Side-chain replacements in a nanobody designed against 3-phosphoglycerate kinase

The target was 3-phosphoglycerate kinase from Gammaproteobacteria, possibly a single domain of it.

Target sequence: MKLWSWLMLLIFTSCANTYGDFLPIDLDGNYRDVGIRVDASYIGNLAAIELENTSNDLLDCKGVFHSGPEQDVIRRVVLAPGSETLLSAKFFRHVIRLKININCEVSS

Starting nanobody, numbered sequentially along the chain: DVQLQESGGGSVQAGGSLTLSCTASGLDPSGYITGWYRQAPGKERELIATIFRIGLKEYKDSVQGRFIITRDNTGDNTKSTVTLQMNRLKPEDTAVYYCNTLDTRRQKQTWGQGTRVTVSS

Predicted structure:
């Protein structure tokens, strides 16, 4: 076991008494050029991304959830202007490091 | 900071019902998730019910159909009461139950102190 790994655990426990910092979510994809607000999270074995269409266009979104060695989970949604939704994935194991590839484009 | 207070635990016979309550204050209304965990003696703490900010609910299979998570947002946007209605209780449901709130923007969890539920046969 590497000494660095042990120090990382101690830093998390001592620095995160009230404010727990978990590993950052790796959120990528082509969504920043359309009017969409995204908010990714995970809890236990659940991963989620909240989507809010802040544009006047119909948006077609695809999310690909990746967690460890498990098979990726694909979700799709079409969002009306001003609407919000949540895409979620339930994995078999605890999510430790989450990657989400999210792509949104104008549908009409 | 988020503050959580749980209540509603106790003893009940198998087949009975209990309602747990979790009052949260200091919530960031832009992004949070509330969950109920439980820990039986000698077992790891497990997530059993989740309610997302927009109202979507998820349950562990072992409680699906028997437990109902709900949220009451009356009064204050920074305060919320989340309940867990537990029906058709079994001795296997005996555990300490914990409320948890995750601030999704900061990835920061807050835990309640726990409330004990005992289900006798």
């Amino acid at each position: 076991m590497k000494l660095w790994s042990w120090l990382m655990l101690l830093i998390f426990t001592s620095c995160a008494n009230t404010y727990g910092d978990f590993l950052p979510i790796d959120l990528d994809g082509n969504y920043r050029d359309v009017g969409i607000r995204v908010d990714a999270s995970y809890i236990g074995n659940l991963a989620a991304i909240e989507l809010e269409n802040t544009s006047n266009d119909l948006l077609d979104c695809k999310g690909v959830f990746h967690s460890g060695p498990e098979q990726d989970v694909i979700r799709r949604v079409v969002l009306a202007p001003g609407s919000e939704t949540l895409l979620s994935a339930k994995f078999f194991r605890h999510v430790i490091r989450l990657k989400i590839n999210i792509n949104c484009e104008v549908s009409s | 900071d988020v503050q959580l207070q749980e209540s509603g635990g106790g003893s009940v016979q198998a087949g009975g019902s209990l309602t747990l309550s979790c009052t949260a204050s200091g919530l960031d209304p832009s992004g949070y998730i509330t969950g109920w965990y439980r820990q039986a003696p000698g077992k790891e703490r497990e997530l059993i019910a989740t309610i997302f900010r927009i109202g979507l609910k998820e349950y562990k299979d072992s409680v699906q159909g028997r437990f109902i998570i709900t949220r009451d947002n009356t009064g204050d946007n920074t305060k919320s009461t989340v309940t867990l209605q537990m029906n058709r209780l079994k001795p296997e449901d005996t555990a300490v139950y914990y409320c948890n709130t995750l601030d999704t923007r900061r990835q920061k969890q807050t835990w309640g102190q726990g409330t004990r539920v005992t289900v006798s046969s």

All structures and binding outcomes were computed predictions, and none was measured experimentally.

Relative to the starting design, the first incumbent, tyrosine in place of Phe52 and glutamate in place of Lys108 were predicted to weaken the association greatly. Phe52, in CDR2, had rested against target Ala48 and Leu86, while Lys108, in CDR3, had no stable partner. The variant could not be placed reliably, so contacts did not explain the loss. Both replacements were discarded.

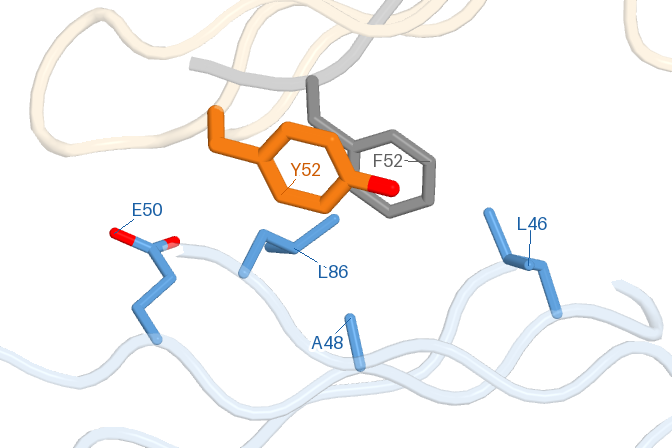
Tyrosine in place of Phe52 near target Leu46, Ala48, Glu50 and Leu86, with the old side chain gray, the new one orange and target residues blue. The close-ups each come from a single predicted structure, whose polar contacts are dashed; only those that persist from model to model count as bonds in the text.

Asparagine in place of Tyr32 and phenylalanine in place of Glu58 were expected to leave the strength of the complex about unchanged. Position 32, in CDR1, stayed out of contact. Phe58, in CDR2, still lay against target Leu46 but could not form the glutamate's salt bridge to Lys90. The binder shifted, gaining a salt bridge from Arg53 to target Asp39 and losing packing on target Ile43 and Leu46 from Ile33 and Thr50. These changes may have offset one another, and the incumbent was retained.

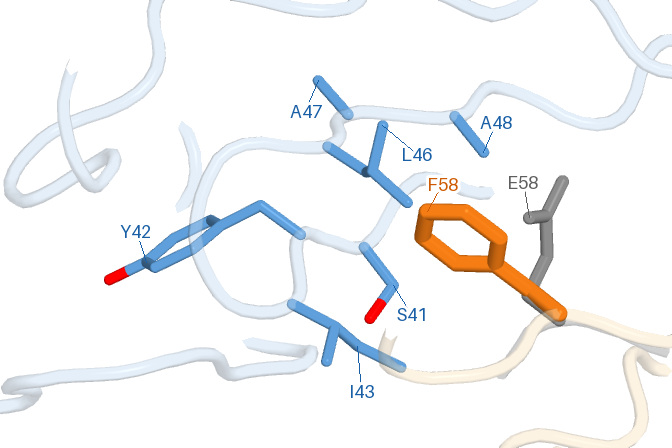
Phenylalanine in place of Glu58, with the old binder overlaid on the new pose, near target Tyr42, Ile43, Leu46 and Ala48.

When valine was put in place of Ile54 and glutamate in place of Arg106, predicted affinity fell. Ile54, in CDR2, had covered target Glu84, Thr85 and Leu86, whereas the shorter valine met only Glu50 and Glu84. Binder Arg53 also lost its salt bridge to Glu84. Position 106 had no lasting contact in either form, so reduced nonpolar packing at 54 was a plausible cause. Neither replacement was kept.

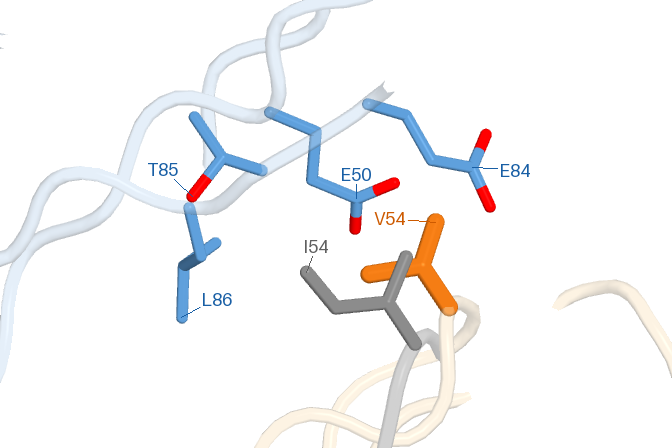
Valine in place of Ile54 near target Glu50, Glu84, Thr85 and Leu86.

The binder bearing tyrosine in place of Leu102 and glutamate in place of Lys108 underperformed the incumbent in the predictions. Leu102, in CDR3, had only brushed target Ser41, Tyr42 and Ile43, and the variant had no dependable pose. Glu108 had now appeared in two unfavorable steps, which cast suspicion on it without isolating it. The incumbent stood.

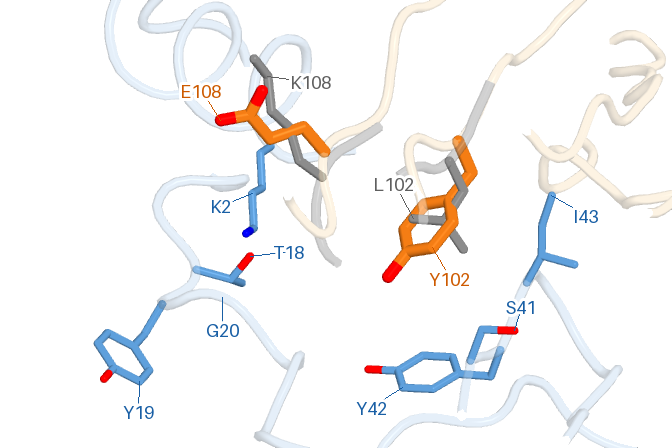
Tyrosine in place of Leu102 and glutamate in place of Lys108 near target Tyr19, Gly20, Ser41, Tyr42 and Ile43.

Relative to the incumbent, valine in place of Asn100, leucine in place of Arg106 and arginine in place of Gln107 strengthened the predicted association. Among these CDR3 positions, 100 lost a faint contact with target Ile43 and 106 remained unengaged. Gln107 had packed against target Phe22, while Arg107 lightly skimmed Asp21, Phe22, Leu23 and Ile25. Binder framework residue Tyr37 gained a hydrogen bond to the backbone of target Gly44, and binder Gln109 left Phe22. The new bond may have helped, but no single replacement could be credited. All three were carried forward.

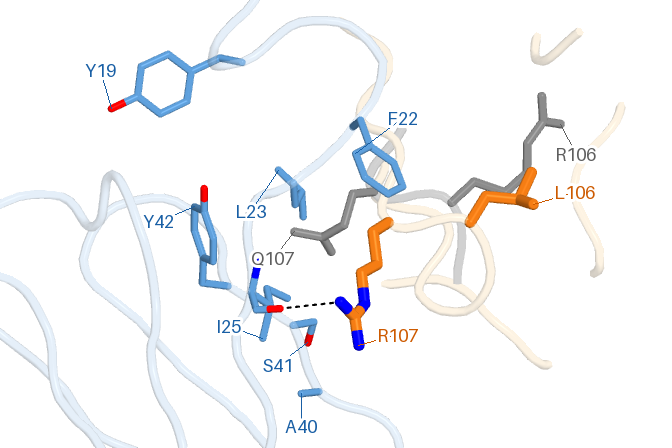
Arginine in place of Gln107 and leucine in place of Arg106 near target Phe22, Leu23, Ile25 and Ala40.

Asparagine in place of Tyr32, valine in place of Ile33 and tyrosine in place of Phe52 were expected to make little difference to the complex. Position 32 again had no partner. Val33, in CDR1, gave up packing on target Ile43 and only grazed Ser41 and Glu50, while Tyr52 kept Ala48 and Leu86 but lost Leu46. Binder Gln109 gained a backbone hydrogen bond with target Asp21 as binder Tyr59 lost one to Lys90. Tyrosine was thus tolerable at 52 in this setting, although none of the replacements was adopted.

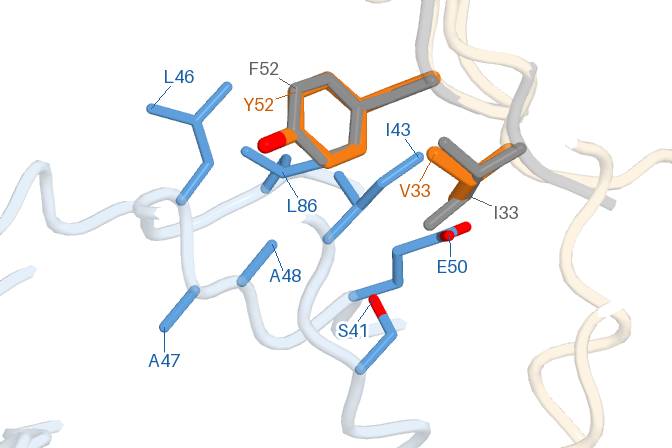
Tyrosine in place of Phe52 and valine in place of Ile33 near target Ser41, Ile43, Leu46, Ala48 and Leu86.

With leucine in place of Phe52, leucine in place of Tyr59 and isoleucine in place of Leu102, predicted affinity fell sharply. Phe52 had spanned target Leu46, Ala48 and Leu86, the backbone of Tyr59 had bonded to Lys90, and Leu102 had lain loosely by Ser41 and Tyr42. A broad aromatic ring may cover that nonpolar patch better than leucine, but no credible pose emerged to test the idea. The variant was rejected.

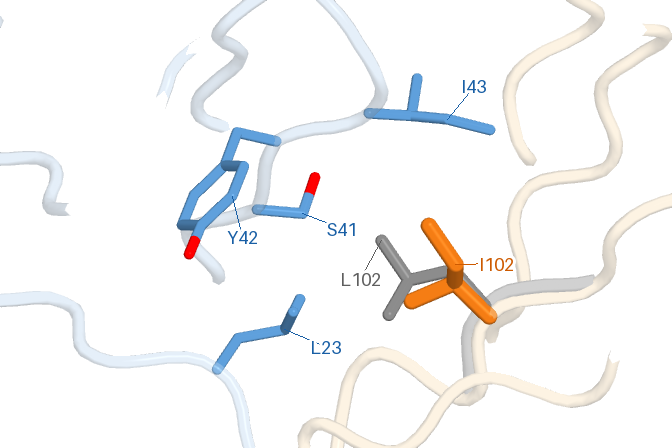
Isoleucine in place of Leu102, overlaid on the earlier pose, near target Leu23, Ser41, Tyr42 and Ile43.

The binder bearing serine in place of Arg53 and tryptophan in place of Leu102 was predicted to fall far short of the incumbent. Arg53, in CDR2, had formed salt bridges with target Glu50 and Glu84, which serine cannot do, and tryptophan added bulk where leucine had lightly met Ser41 and Tyr42. Without a trustworthy pose, the two effects could not be separated. Both replacements were dropped.

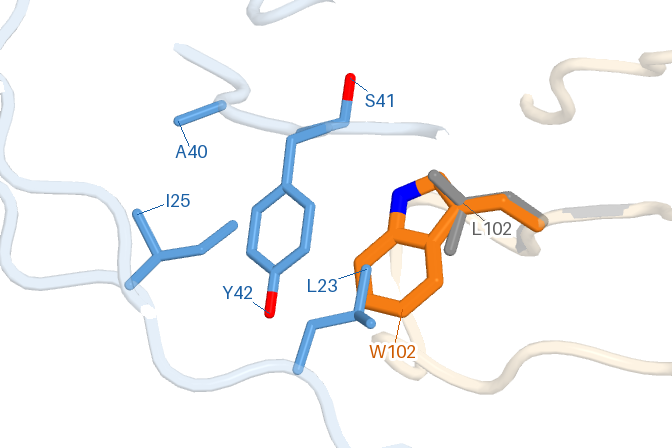
Tryptophan in place of Leu102, overlaid on the earlier pose, near target Leu23, Ile25, Ser41 and Tyr42.

Relative to the incumbent, asparagine in place of Val100, glutamine in place of Arg107 and arginine in place of Lys108 weakened the modelled association. The first two restored starting residues and made only glancing contacts, Asn100 with target Ile43 and Gln107 with Asp21, Phe22, Ile25 and Ala40. Lys108 had by now settled against target Asp21, which Arg108 scarcely reached. Either the reversions or that looser fit could have been responsible, and the incumbent remained.

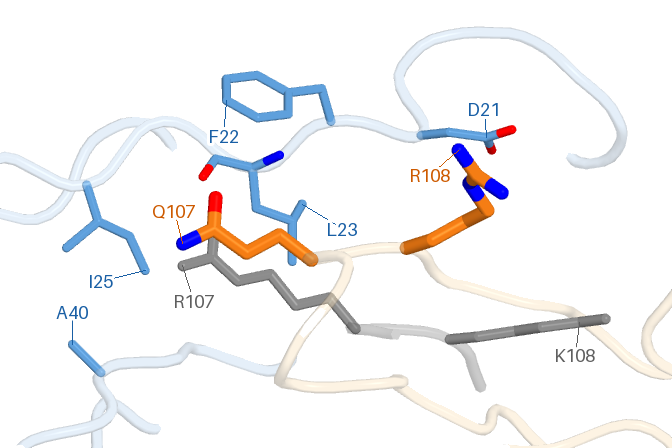
Glutamine in place of Arg107 and arginine in place of Lys108 near target Asp21, Phe22, Leu23, Ile25 and Ala40.

Serine in place of Thr50 and histidine in place of Lys108 were expected to weaken the complex. Thr50, in CDR2, had packed against target Leu46, but serine, lacking its methyl group, only skimmed Ile43 and Leu46. His108 lay on target Phe22 instead of the acidic Asp21. A new backbone hydrogen bond between binder Gln109 and target Gly20 apparently did not compensate, and the pair was discarded.

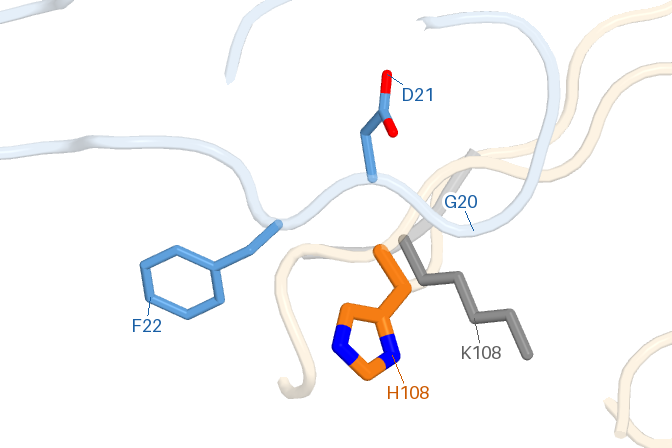
Histidine in place of Lys108 near target Gly20, Asp21 and Phe22.

When arginine was put in place of Gly35, isoleucine in place of Arg53 and alanine in place of Leu106, predicted affinity dropped steeply. Gly35, in CDR1, had sat just within reach of target Ile43, and Leu106 had no regular partner. Crowding at 35 or loss of the salt bridges from Arg53 to target Glu50 and Glu84 could have contributed, but the pose was too uncertain to tell. The incumbent was kept.

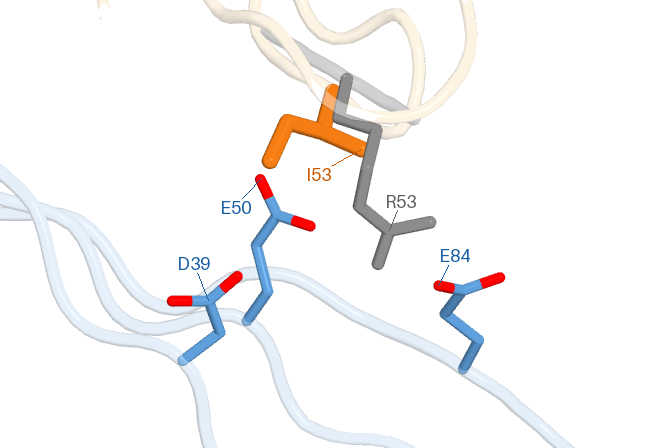
Isoleucine in place of Arg53, overlaid on the earlier pose, near target Asp39, Glu50 and Glu84.

The binder bearing tyrosine in place of Gly35 and arginine in place of Leu102 underperformed the incumbent by a wide predicted margin. It docked differently, with Tyr35 on target Leu23 instead of near Ile43, and Arg102 grazing Phe22 and Ala40 instead of Ser41 and Tyr42. The original arrangement may have lacked room for these larger side chains together. Neither was retained.

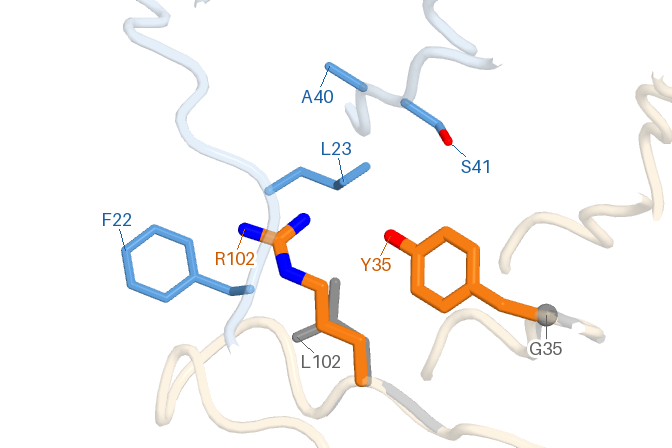
Arginine in place of Leu102 and tyrosine in place of Gly35, with the old binder overlaid on the new pose, near target Phe22, Leu23, Ala40 and Ser41.

Relative to the incumbent, alanine in place of Gly35, leucine in place of Val100 and valine in place of Arg107 were predicted to weaken the association. Ala35 stayed at the fringe of target Ile43. Leu100 packed against that residue, but binder framework Leu47 lost it, suggesting competition for the same surface. Val107 lay on target Phe22 without arginine's reach to Leu23 and Ile25, and binder Arg53 lost its salt bridge to target Glu84. The variant was set aside.

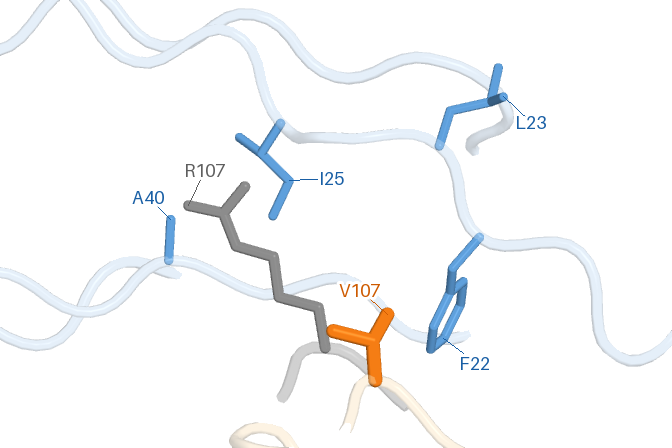
Valine in place of Arg107 near target Phe22, Leu23, Ile25 and Ala40.

Threonine in place of Leu56 and valine in place of Thr104 were expected to strengthen the complex. Thr56, in CDR2, preserved the packing on target Leu86. In CDR3, Thr104 had been only marginally in contact with target Asp39 and Ser41, and the similarly shaped but nonpolar valine was just as marginal against Asp39 and Glu50. The contacts offered no clear explanation for the gain. This variant became the incumbent.

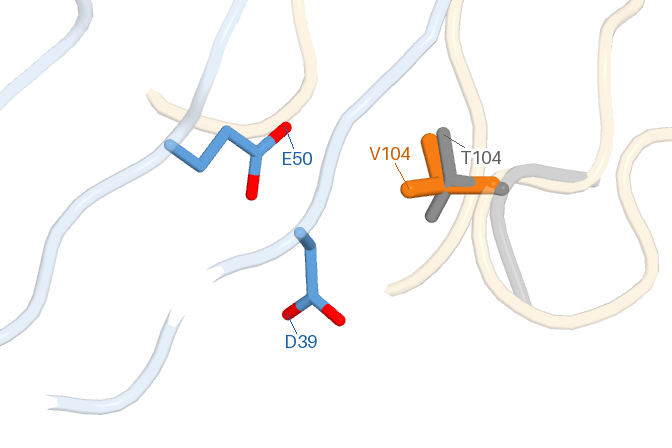
Valine in place of Thr104, with the old binder overlaid on the new pose, near target Asp39 and Glu50.

With proline in place of Gly31 and glutamine in place of Arg107, predicted affinity held. Position 31, in CDR1, was out of contact before and after. Arg107 had packed along target Phe22, Leu23 and Ile25. In a shifted pose, Gln107 met Ile25 and Ser41 and hydrogen-bonded to the backbone of Ala40, while binder Glu58 gained a hydrogen bond to target Ser88. These bonds may have made up for the lost packing. The incumbent was unchanged.

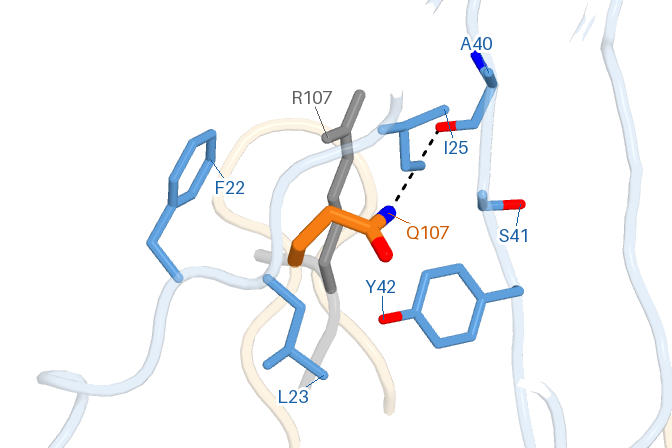
Glutamine in place of Arg107 near target Phe22, Leu23, Ile25, Ala40 and Ser41.

The binder bearing valine in place of Ile33 and phenylalanine in place of Glu58 outperformed the incumbent in the predictions. Val33 eased away from target Ile43, while Phe58 traded the salt bridge to Lys90 for packing across Leu46 and Ser88. Binder Leu102 and Lys108 gained packing on target Ser41 and Phe22, respectively, and Gln109 formed a backbone hydrogen bond with target Asp21. Binder Tyr59 lost its bond to target Lys90, and Arg107 left Phe22. Each replacement had appeared earlier in a neutral step, so the benefit probably depended on their pairing or on the intervening changes. Both were carried forward.

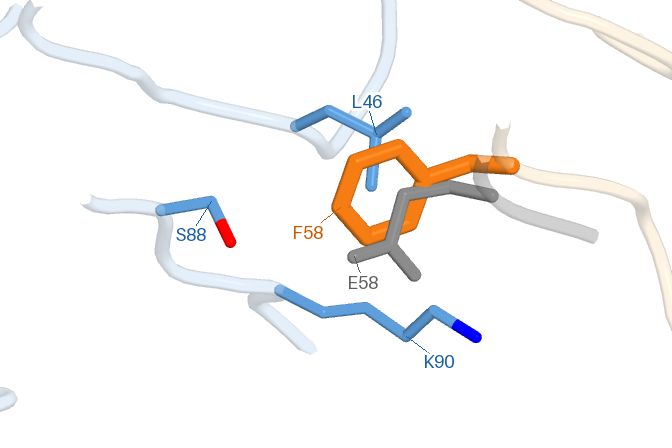
Phenylalanine in place of Glu58 near target Leu46, Ser88 and Lys90.

Relative to the incumbent, isoleucine in place of Leu106 and leucine in place of Arg107 greatly weakened the predicted association. Position 106 only brushed target Phe22 in either form. Leu107 preserved the backbone pairing with target Leu23 and the packing on Leu23 and Ile25, but could not reproduce arginine's side-chain hydrogen bond to the Ile25 backbone. Binder Phe52 also lost target Leu46. The result suggested that a hydrogen-bond donor was useful at 107, although that change was not isolated. The pair was rejected.

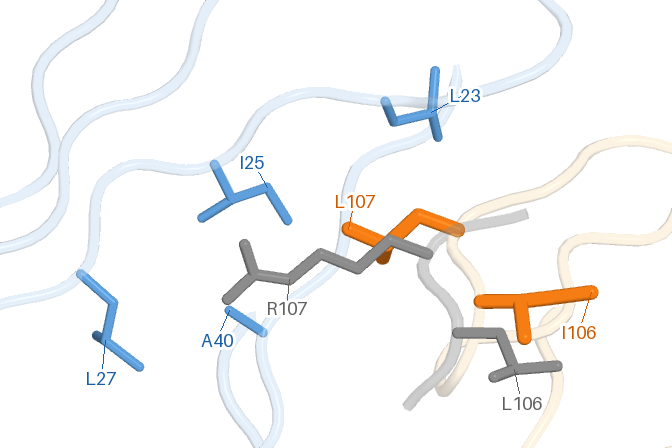
Leucine in place of Arg107 and isoleucine in place of Leu106 near target Leu23, Ile25, Leu27 and Ala40.

Serine in place of Arg53, methionine in place of Ile54 and lysine in place of Leu102 were expected to leave the complex about as strong. The pose shifted. Ser53 exchanged the salt bridge to target Glu50, and an unfavorable closeness to Arg37, for hydrogen bonds to Asp39 and Glu50. Met54 lay along target Arg37 to Asp39 and Glu50 instead of Glu84 to Leu86, and the binder backbone from 53 to 56 bonded to Glu50. Lys102 moved from target Leu23 and Ser41 to Phe22, Tyr42 and Ile43, bonding to the Tyr42 backbone. These gains may have balanced contacts lost by binder Thr50, Val104 and Arg107. Arg53 was therefore not indispensable, but the incumbent was retained.

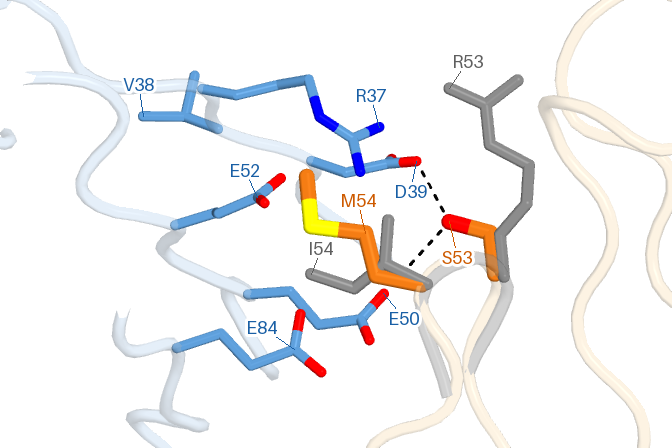
Methionine in place of Ile54 and serine in place of Arg53, with the old binder overlaid on the new pose, near target Arg37, Val38, Asp39, Glu50 and Glu84.

The best design overall carried the replacements Val33, Thr56, Phe58, Val100, Val104, Leu106 and Arg107. It was predicted to bind far better than the starting nanobody, with a confidently modelled interface.

Final sequence: DVQLQESGGGSVQAGGSLTLSCTASGLDPSGYVTGWYRQAPGKERELIATIFRIGTKFYKDSVQGRFIITRDNTGDNTKSTVTLQMNRLKPEDTAVYYCVTLDVRLRKQTWGQGTRVTVSS

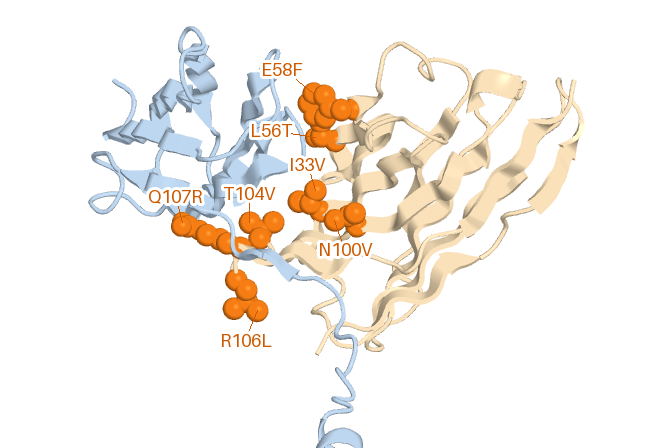
The whole final complex, with the target pale blue, the binder pale orange and side chains that differ from the start as orange spheres.

Overall, the predictions favored nonpolar coverage of the target's strands. Binder Tyr37 and Leu47 enclosed target Ile43, with Tyr37 also bonding to the Gly44 backbone. Binder Thr50 and aromatic rings at 52 and 58 covered target Leu46, Ala48, Leu86 and Ser88, and Ile54 lay along target Glu84 to Leu86. Target Glu50 was best met by a charged or hydrogen-bonding partner at 53.

In CDR3, the predictions favored Leu102 and Val104 against target Leu23, Asp39 and Ser41, and a long hydrogen-bond donor at 107 beside target Leu23 and Ile25. Binder Lys108, Gln109 and framework Trp111 completed the interface along target Tyr19 to Leu23. The changes to avoid were any side chain at binder position 35, aromatic bulk at 102, a purely nonpolar residue at 107, loss of Lys108, and smaller side chains at 50, 52 or 54. Because every step combined replacements, these preferences remained inferences.